Fitting an antibody to a stress responsive A/B barrel domain protein

How does an antibody grip a surface where charged side chains on helices lie beside a loop of glycines and hydrophobic residues? It must replace the water around polar groups while covering the nonpolar patches. The target here is a stress responsive A/B barrel domain protein from Acidithrix, and the binder is an antibody Fv.

Target: MLRHMVIFKFKEDTDPKAIDLLADELSKFYTGYVGFTKAIRGKDLKLRQGNGDLGICVDFESEQEFRAYADDKDHLELIKNYVAPIIESRAAVQIEI

Starting design: VH: QVQLQESGPGLVAPSQSLSITCTVSGFSLTDYKVNWVRQPPGKGLEWLGMITHSGSTYYNSALKSRLSISKDNSKSQVFLKMNSLHTDDTARYYCARNHFFGMAYWGQGTTLTVSS VL: DIVLTQSPASLSASVGETVTITCRASGNEDVNVAWYQQKQGKSPQLLVYSTDKLADGVPSRFSGSGSGTQYSLKINSLQPEDFGSYYCQHSYRDSVTFGGGTKLEIK

Backbone model:
Amino acid sequence: MLRHMVIFKFKEDTDPKAIDLLADELSKFYTGYVGFTKAIRGKDLKLRQGNGDLGICVDFESEQEFRAYADDKDHLELIKNYVAPIIESRAAVQIEI
Amino acid sequence: QVQLQESGPGLVAPSQSLSITCTVSGFSLTDYKVNWVRQPPGKGLEWLGMITHSGSTYYNSALKSRLSISKDNSKSQVFLKMNSLHTDDTARYYCARNHFFGMAYWGQGTTLTVSS
Amino acid sequence: DIVLTQSPASLSASVGETVTITCRASGNEDVNVAWYQQKQGKSPQLLVYSTDKLADGVPSRFSGSGSGTQYSLKINSLQPEDFGSYYCQHSYRDSVTFGGGTKLEIK
Repeated sequence: MLRHMVIFKFKEDTDPKAIDLLADELSKFYTGYVGFTKAIRGKDLKLRQGNGDLGICVDFESEQEFRAYADDKDHLELIKNYVAPIIESRAAVQIEI
Repeated sequence: QVQLQESGPGLVAPSQSLSITCTVSGFSLTDYKVNWVRQPPGKGLEWLGMITHSGSTYYNSALKSRLSISKDNSKSQVFLKMNSLHTDDTARYYCARNHFFGMAYWGQGTTLTVSS
Repeated sequence: DIVLTQSPASLSASVGETVTITCRASGNEDVNVAWYQQKQGKSPQLLVYSTDKLADGVPSRFSGSGSGTQYSLKINSLQPEDFGSYYCQHSYRDSVTFGGGTKLEIK
């Protein structure tokens, strides 16, 4: 199995409502998408300085399922509409589990 | 213009196999997922399965042992095969393309009757 | 698997009324829902996707809402062309499930 992990940092002075909207749209996407074995996402709890702002953890049965997700046209549209306008940086890793 | 069209045998005997073809136009099967859905006469919609743009398949768990979905990207065709037919498999069979988590484009459907 | 319980199974209403159809998911996880209209003899048509987004060309008198286990389709100012059957649908992981349907009849 493959675990995909992402940490987003948003631009300074980003409207909190825009972050909430992104979190809601990601929740709908990861809940409805056919092809995940597990999906966890959430806003950072602000427990430490230097943290990112939003975390995502998604498990796939295979690299093929991950590539299908990465190339999904609806997924890319969600990124364009809700992530790209507010993103400062993104860190990601795919690990075997 | 997105279009989907189902074609199938119309009438099949019990215990035999069904093959239905969905021919698509206005989009590439390498870009979008296609679902199969059926509707028995006078009854509700039942999802059968899907094939993704990458060729992965997912099935209704109650029917999984009898279903097979495949496609030919170059012919713009998606195939549904169902084995061991019962009279209860009598229904209208649809293919449909997703937009996010909704099936935004549907074919007209094709009727299958399972009868001796 | 998630079971979708759609209610009511049948509904009669007059032109101009507001109606609400509900769909309840059996699990405790957040879901999102699509809604379809099906007129007799026709293919289903997508009305709402992602719980609250109208599909292209759908009149604004239709709206979807919900969170948790409860989801609704609302039709404001019912029109003669709105009678037919309505279905909710959920996608979760590697499965898709339809509700049992609601037949909307005009008085």

Structures and changes in binding are all predicted here, and none is measured. H: and L: mark the antibody's heavy and light chains, each numbered sequentially, and unprefixed residues belong to the target. Each trial is made on, and compared with, the working design, the best so far.

1. H:Phe101, in CDR-H3, rests against Phe29, Gly32 and Tyr33. Is predicted binding preserved, improved or reduced following H:F101H? Preserved, and the working design stays. Histidine keeps only the Gly32 contact, while H:Lys33 trades its salt bridge with Asp72 for a hydrogen bond to the Val34 backbone. Such shifts may offset the smaller ring.

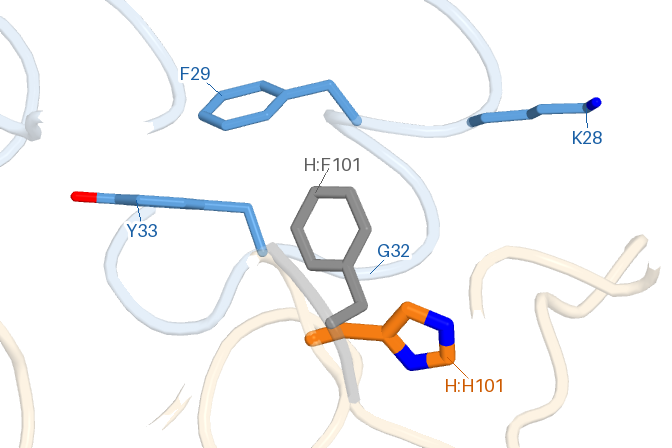
H:F101H near Phe29, Gly32 and Tyr33, with the old side chain gray, the new one orange and the target blue. Each close-up shows one of several predicted models, with close polar atoms joined by dashes; only those that persist from model to model count as bonds in the text.

2. H:Ser54 touches Ala68, H:Tyr58 covers Val34 and Gly35 and hydrogen-bonds to Glu65, L:Tyr92 meets Thr31, and L:Arg93 pairs its backbone with Gly35. Are H:S54Y, H:Y58R, L:Y92W and L:R93K together bad news for predicted binding? Yes, and they are dropped. H:Tyr54 adds contacts with Arg67 and Asp71, and L:Trp92 still meets Thr31, but H:Arg58 and L:Lys93 merely graze the target. The lost hydrogen bonds may matter, though no single replacement can be blamed.

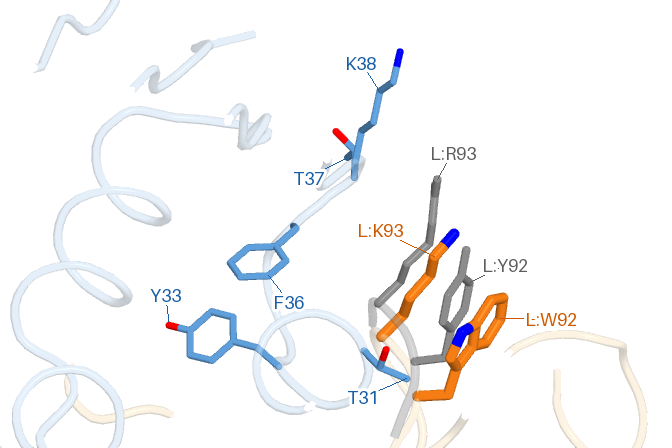
L:R93K and L:Y92W near Thr31, Tyr33, Phe36 and Thr37.

3. Is H:F101I, which removes the ring lying against Phe29, Gly32 and Tyr33, deleterious to modelled binding? Yes, so phenylalanine stays. Isoleucine reaches only Gly32. Histidine did the same without penalty, so the fault may lie in isoleucine's branched, wholly nonpolar shape.

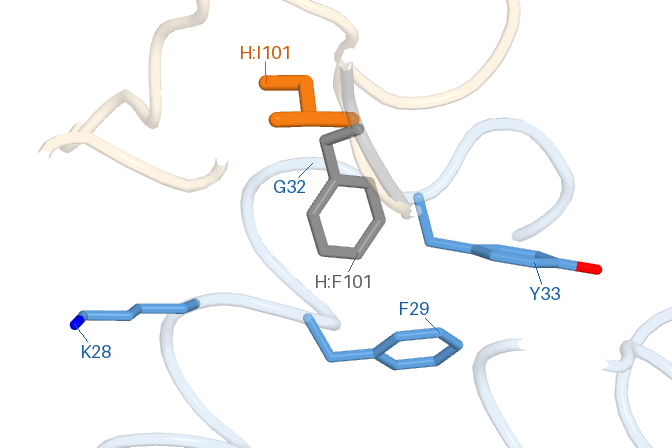
H:F101I beside Phe29, Gly32 and Tyr33.

4. L:Arg93, in CDR-L3, holds Gly35 backbone to backbone. Does L:R93T favour or disfavour binding in the prediction? It disfavours binding and is set aside. Threonine keeps that bond and even adds contact with Phe36, so the contacts do not explain the loss. Arginine's length or charge may contribute.

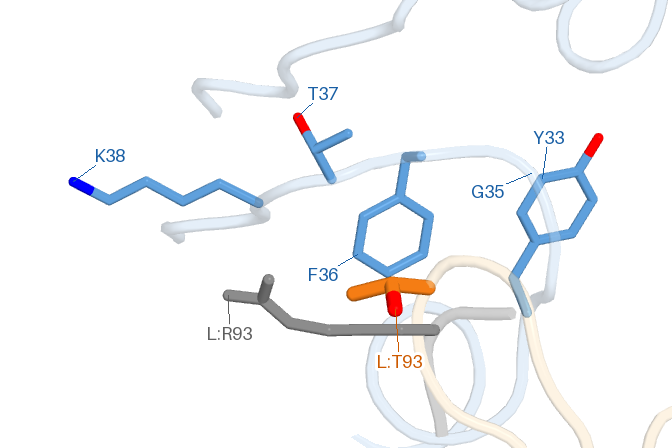
L:R93T beside Gly35, Phe36 and Thr37.

5. H:Asp31 and H:Tyr32 lean on Lys73, H:Gly55 skims Gln64, and H:Phe101 covers Phe29, Gly32 and Tyr33. Is the variant with H:D31Y, H:Y32I, H:G55N and H:F101R a predicted gain or loss? Seemingly a large loss, and it is discarded. The antibody cannot be placed reliably on the target, so neither new contacts nor a culprit can be identified.

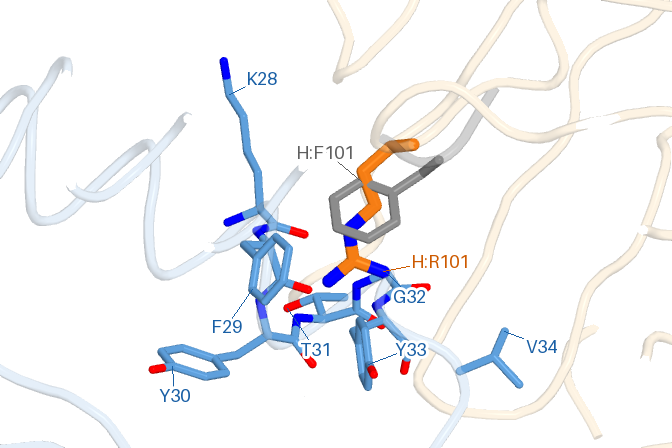
H:F101R, overlaid on the working design's pose, with target residues Lys28 through Val34.

6. H:Ser56, in CDR-H2, hydrogen-bonds to Glu65, and L:Val31, in CDR-L1, brushes Thr31. Which way does predicted affinity move with H:S56I and L:V31M? Upward, and both enter the working design. Isoleucine lies along Gln64 and Glu65, while methionine remains peripheral. H:His53 gains a hydrogen bond to Asp71, and L:Asn32 reaches Gly32. Covering the carbon stems of polar side chains may be worth more than serine's bond, but neither replacement is tested alone.

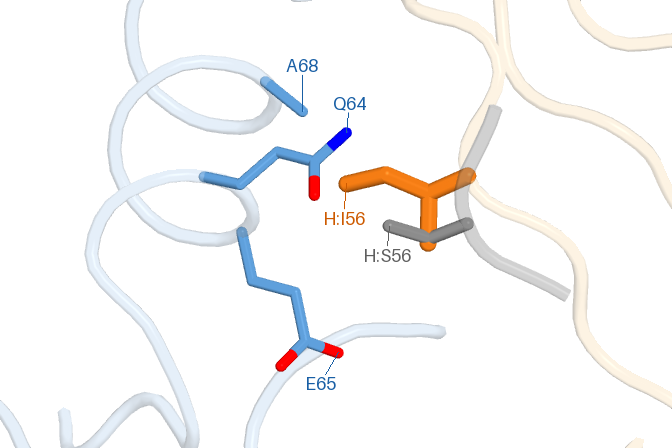
H:S56I against Gln64, Glu65 and Ala68.

7. L:Val96, in CDR-L3, sits just within reach of Val34. Is computed binding preserved, improved or reduced following L:V96E? Greatly reduced, so valine stays. Glutamate presses against Val34, and L:Ser91 gains a hydrogen bond to the Gly32 backbone. The likely cost is stripping water from a charge beside a hydrophobic residue that cannot compensate it.

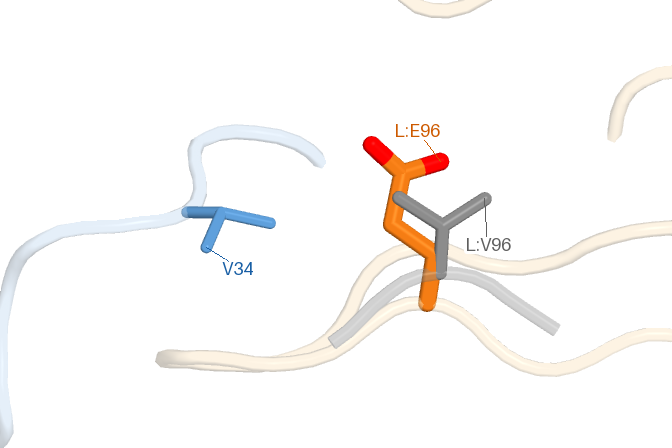
L:V96E next to Val34.

8. H:His99, in CDR-H3, makes only glancing contact with Asp74. Is H:H99Y bad news for predicted binding? No, neither good nor bad, and histidine stays. Tyrosine hydrogen-bonds to Glu77, but water probably serves that carboxylate about as well.

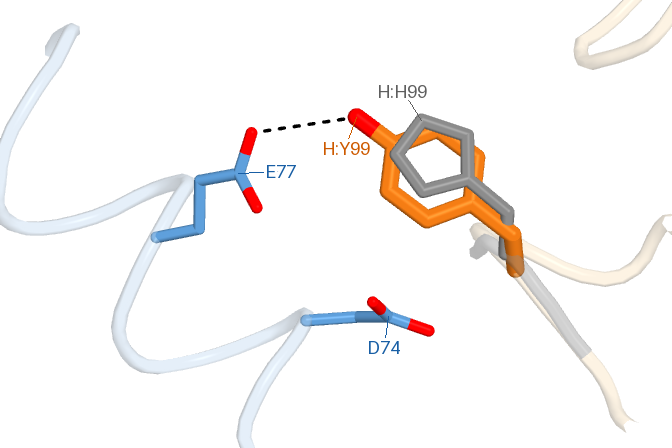
H:H99Y near Asp74 and Glu77.

9. H:Phe101 still rests on Phe29, Gly32 and Tyr33. Is H:F101W deleterious to modelled binding? No, it is neutral and is not adopted. Tryptophan keeps Phe29 and Gly32 and exchanges Tyr33 for Lys28. Extra aromatic surface appears to earn nothing here.

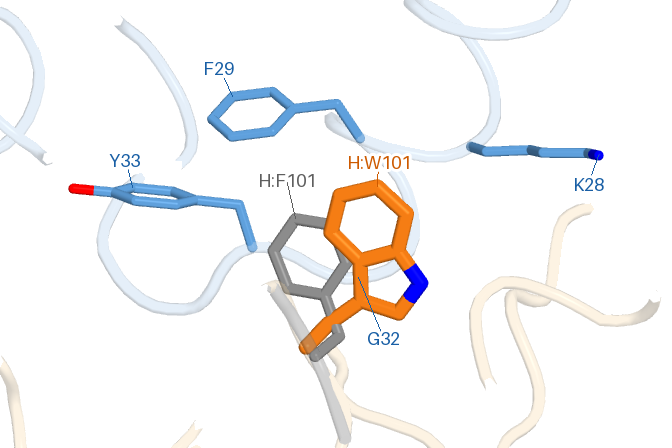
H:F101W among Lys28, Phe29, Gly32 and Tyr33.

10. In the working design, L:Tyr92 of CDR-L3 only skims Thr31 and Val34. Does L:Y92L favour or disfavour predicted binding? It does neither, and tyrosine remains. Leucine makes no lasting contact, which suggests the ring contributes little at this stage.

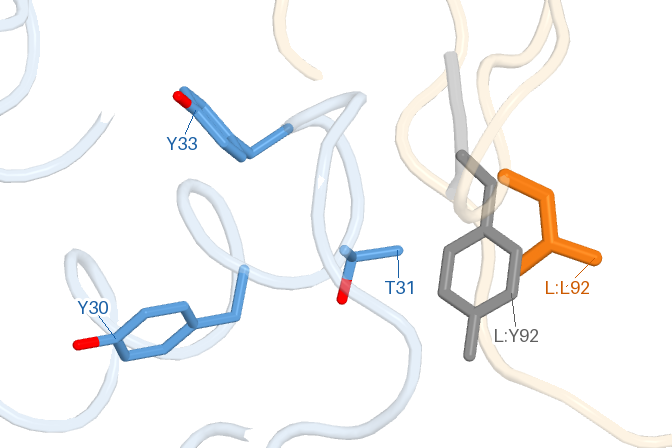
L:Y92L near Tyr30, Thr31 and Tyr33.

11. Is H:F101N, replacing the ring against Phe29, Gly32 and Tyr33 with an amide, a predicted gain or loss? Seemingly a gain, and it joins the working design. Asparagine touches only Gly32, L:Asn32 shifts from Gly32 to Lys28, and H:His53 loses its bond to the Ala68 backbone. These contacts do not explain the gain. A compact polar group may sit more comfortably by Gly32 than either a ring or branched isoleucine.

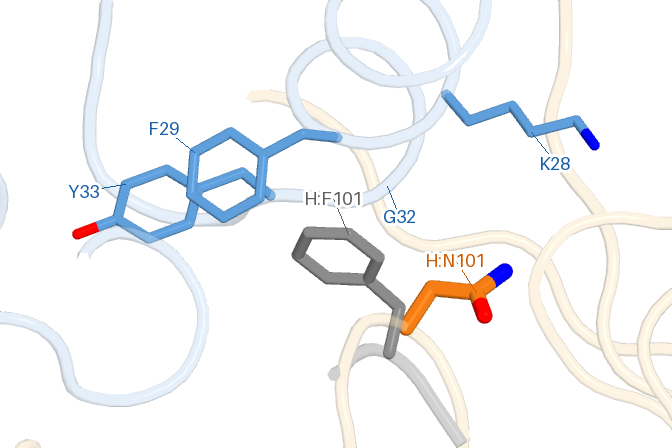
H:F101N near Lys28, Phe29, Gly32 and Tyr33.

12. H:Asn101 and L:Ser91, in CDR-L3, both touch Gly32. Which way does expected affinity move with H:N101F and L:S91G? Downward, and the pair is dropped. Phenylalanine regains Phe29 and Tyr33, while glycine only grazes Thr31, Gly32 and Val34. The previous trial makes the returning ring the likelier cause.

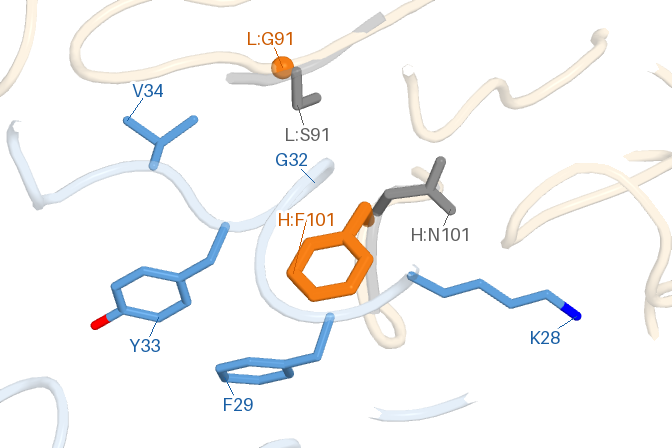
H:N101F and L:S91G around Phe29, Gly32, Tyr33 and Val34.

13. Is predicted binding preserved, improved or reduced following L:S91G alone, which removes the serine side chain touching Gly32? Preserved, and serine stays for now. Glycine's contacts are faint, and L:Arg93 loses a backbone bond to Tyr33, but L:Asn32 reaches Gly32. Serine seems dispensable, which again points to phenylalanine in trial 12.

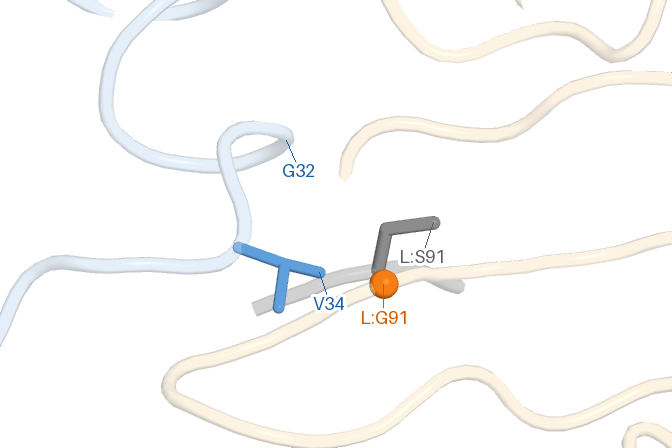
L:S91G beside Gly32 and Val34.

14. L:Lys53, in CDR-L2, forms a salt bridge with Glu25. Is L:K53N bad news for computed binding? No, it makes little difference, and lysine is kept. Asparagine loses the bridge and just brushes Lys28. The bridge may be worth little because the target's own positive Lys28 lies nearby.

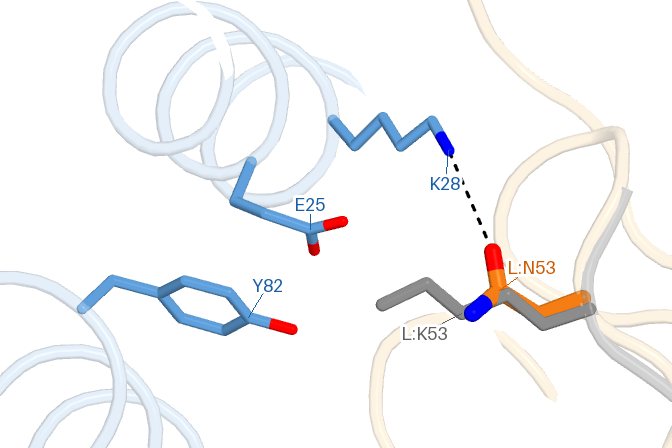
L:K53N near Glu25, Lys28 and Tyr82.

15. L:Asn32, in CDR-L1, hydrogen-bonds to the Lys28 backbone and touches Lys28 and Thr31. Is L:N32S deleterious to predicted binding? No, it is advantageous and is carried forward. Serine keeps those contacts, and its backbone now hydrogen-bonds with Thr31. The shorter side chain probably lets the loop settle closer to the helix.

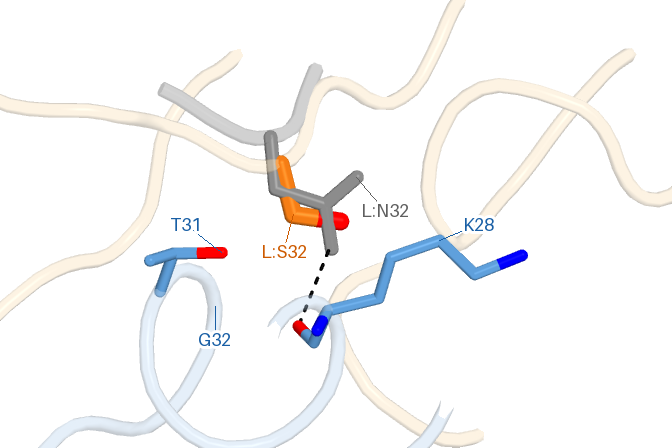
L:N32S beside Lys28, Thr31 and Gly32.

16. L:Asp30 skims Thr31 and Arg41, L:Ser50 touches Lys28, L:Ser91 touches Gly32, and L:Arg93 bonds to the backbone of Tyr33, Gly35 and Thr37. Do L:D30E, L:S50Y, L:S91G and L:R93K together favour or disfavour predicted binding? They favour it, and all enter the working design. L:Glu30 rests on Thr31, L:Tyr50 covers Lys28 and Phe29, and L:Gly91 makes only light contact. L:Lys93 pairs its backbone with Tyr33, Gly35 and Phe36 and lies against Phe36 and Thr37. A closer fit along helix and loop may explain the gain, but the credit cannot be divided.

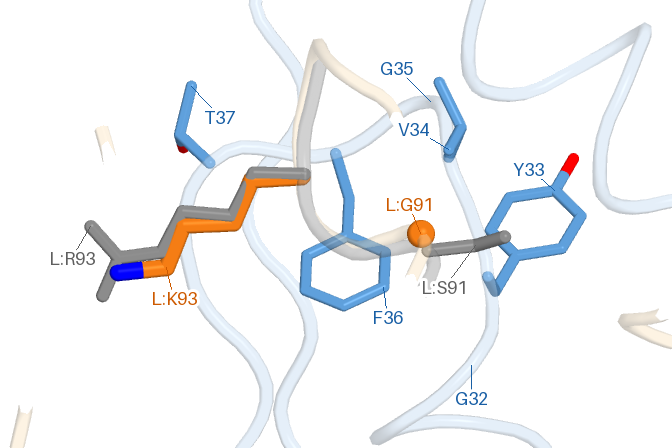
L:R93K and L:S91G along target residues Gly32 through Thr37.

17. H:Tyr58, in CDR-H2, covers Val34 and Gly35 and hydrogen-bonds to Glu65, while L:Lys93 runs along Tyr33 and Gly35 to Thr37. Is the variant with H:Y58L and L:K93M a predicted gain or loss? Seemingly a large loss, and it is rejected. Leucine keeps only Val34, whereas methionine retains all of lysine's contacts. That casts suspicion on losing the tyrosine, as in trial 2, though lysine's charge could matter too.

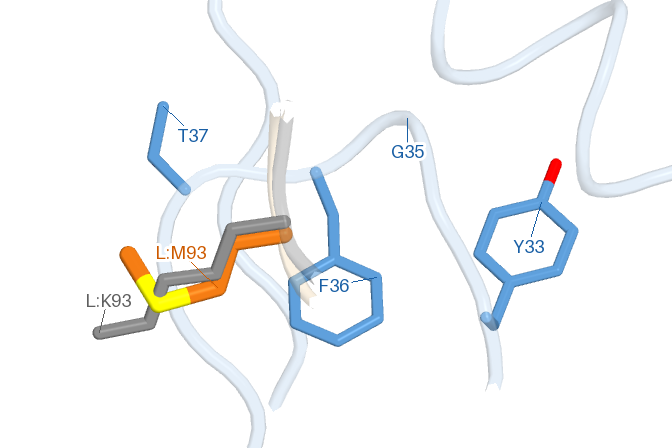
L:K93M beside Tyr33, Gly35, Phe36 and Thr37.

The best design overall comes from trial 16 and carries H:S56I, H:F101N, L:D30E, L:V31M, L:N32S, L:S50Y, L:S91G and L:R93K. Its interface is confidently modelled, and its predicted binding is far better than the starting design's.

Final design: VH: QVQLQESGPGLVAPSQSLSITCTVSGFSLTDYKVNWVRQPPGKGLEWLGMITHSGITYYNSALKSRLSISKDNSKSQVFLKMNSLHTDDTARYYCARNHFNGMAYWGQGTTLTVSS VL: DIVLTQSPASLSASVGETVTITCRASGNEEMSVAWYQQKQGKSPQLLVYYTDKLADGVPSRFSGSGSGTQYSLKINSLQPEDFGSYYCQHGYKDSVTFGGGTKLEIK

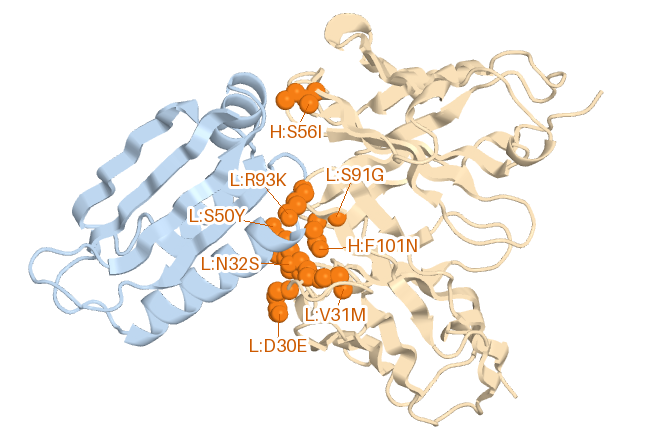
The final complex, with the target pale blue, the binder pale orange and side chains that differ from the start as orange spheres.

What, then, does this target want from a binder? Along Lys28 to Gly32, the predictions favour compact polar side chains, serine at L:32 and asparagine at H:101. Tyrosine at L:50 covers Lys28 and Phe29, and L:Asp52 pairs with Lys28. Along Tyr33 to Thr37, they favour backbone pairing from L:93, with a long, positive side chain there. Near Gln64 and Glu65, the favoured designs have isoleucine at H:56 and keep tyrosine at H:58, whose ring covers Val34 and Gly35 while its hydroxyl reaches Glu65. H:Asp31, H:Tyr32, H:Lys33, H:His53 and H:Phe100 hold the face from Ala68 to Glu77, though none is tested alone.

The predictions argue against a carboxylate at L:96 beside Val34, isoleucine at H:101 and threonine at L:93, and less directly against giving up H:Tyr58. They show little reward for a larger ring at H:101, an added hydrogen bond to Glu77 or the salt bridge to Glu25.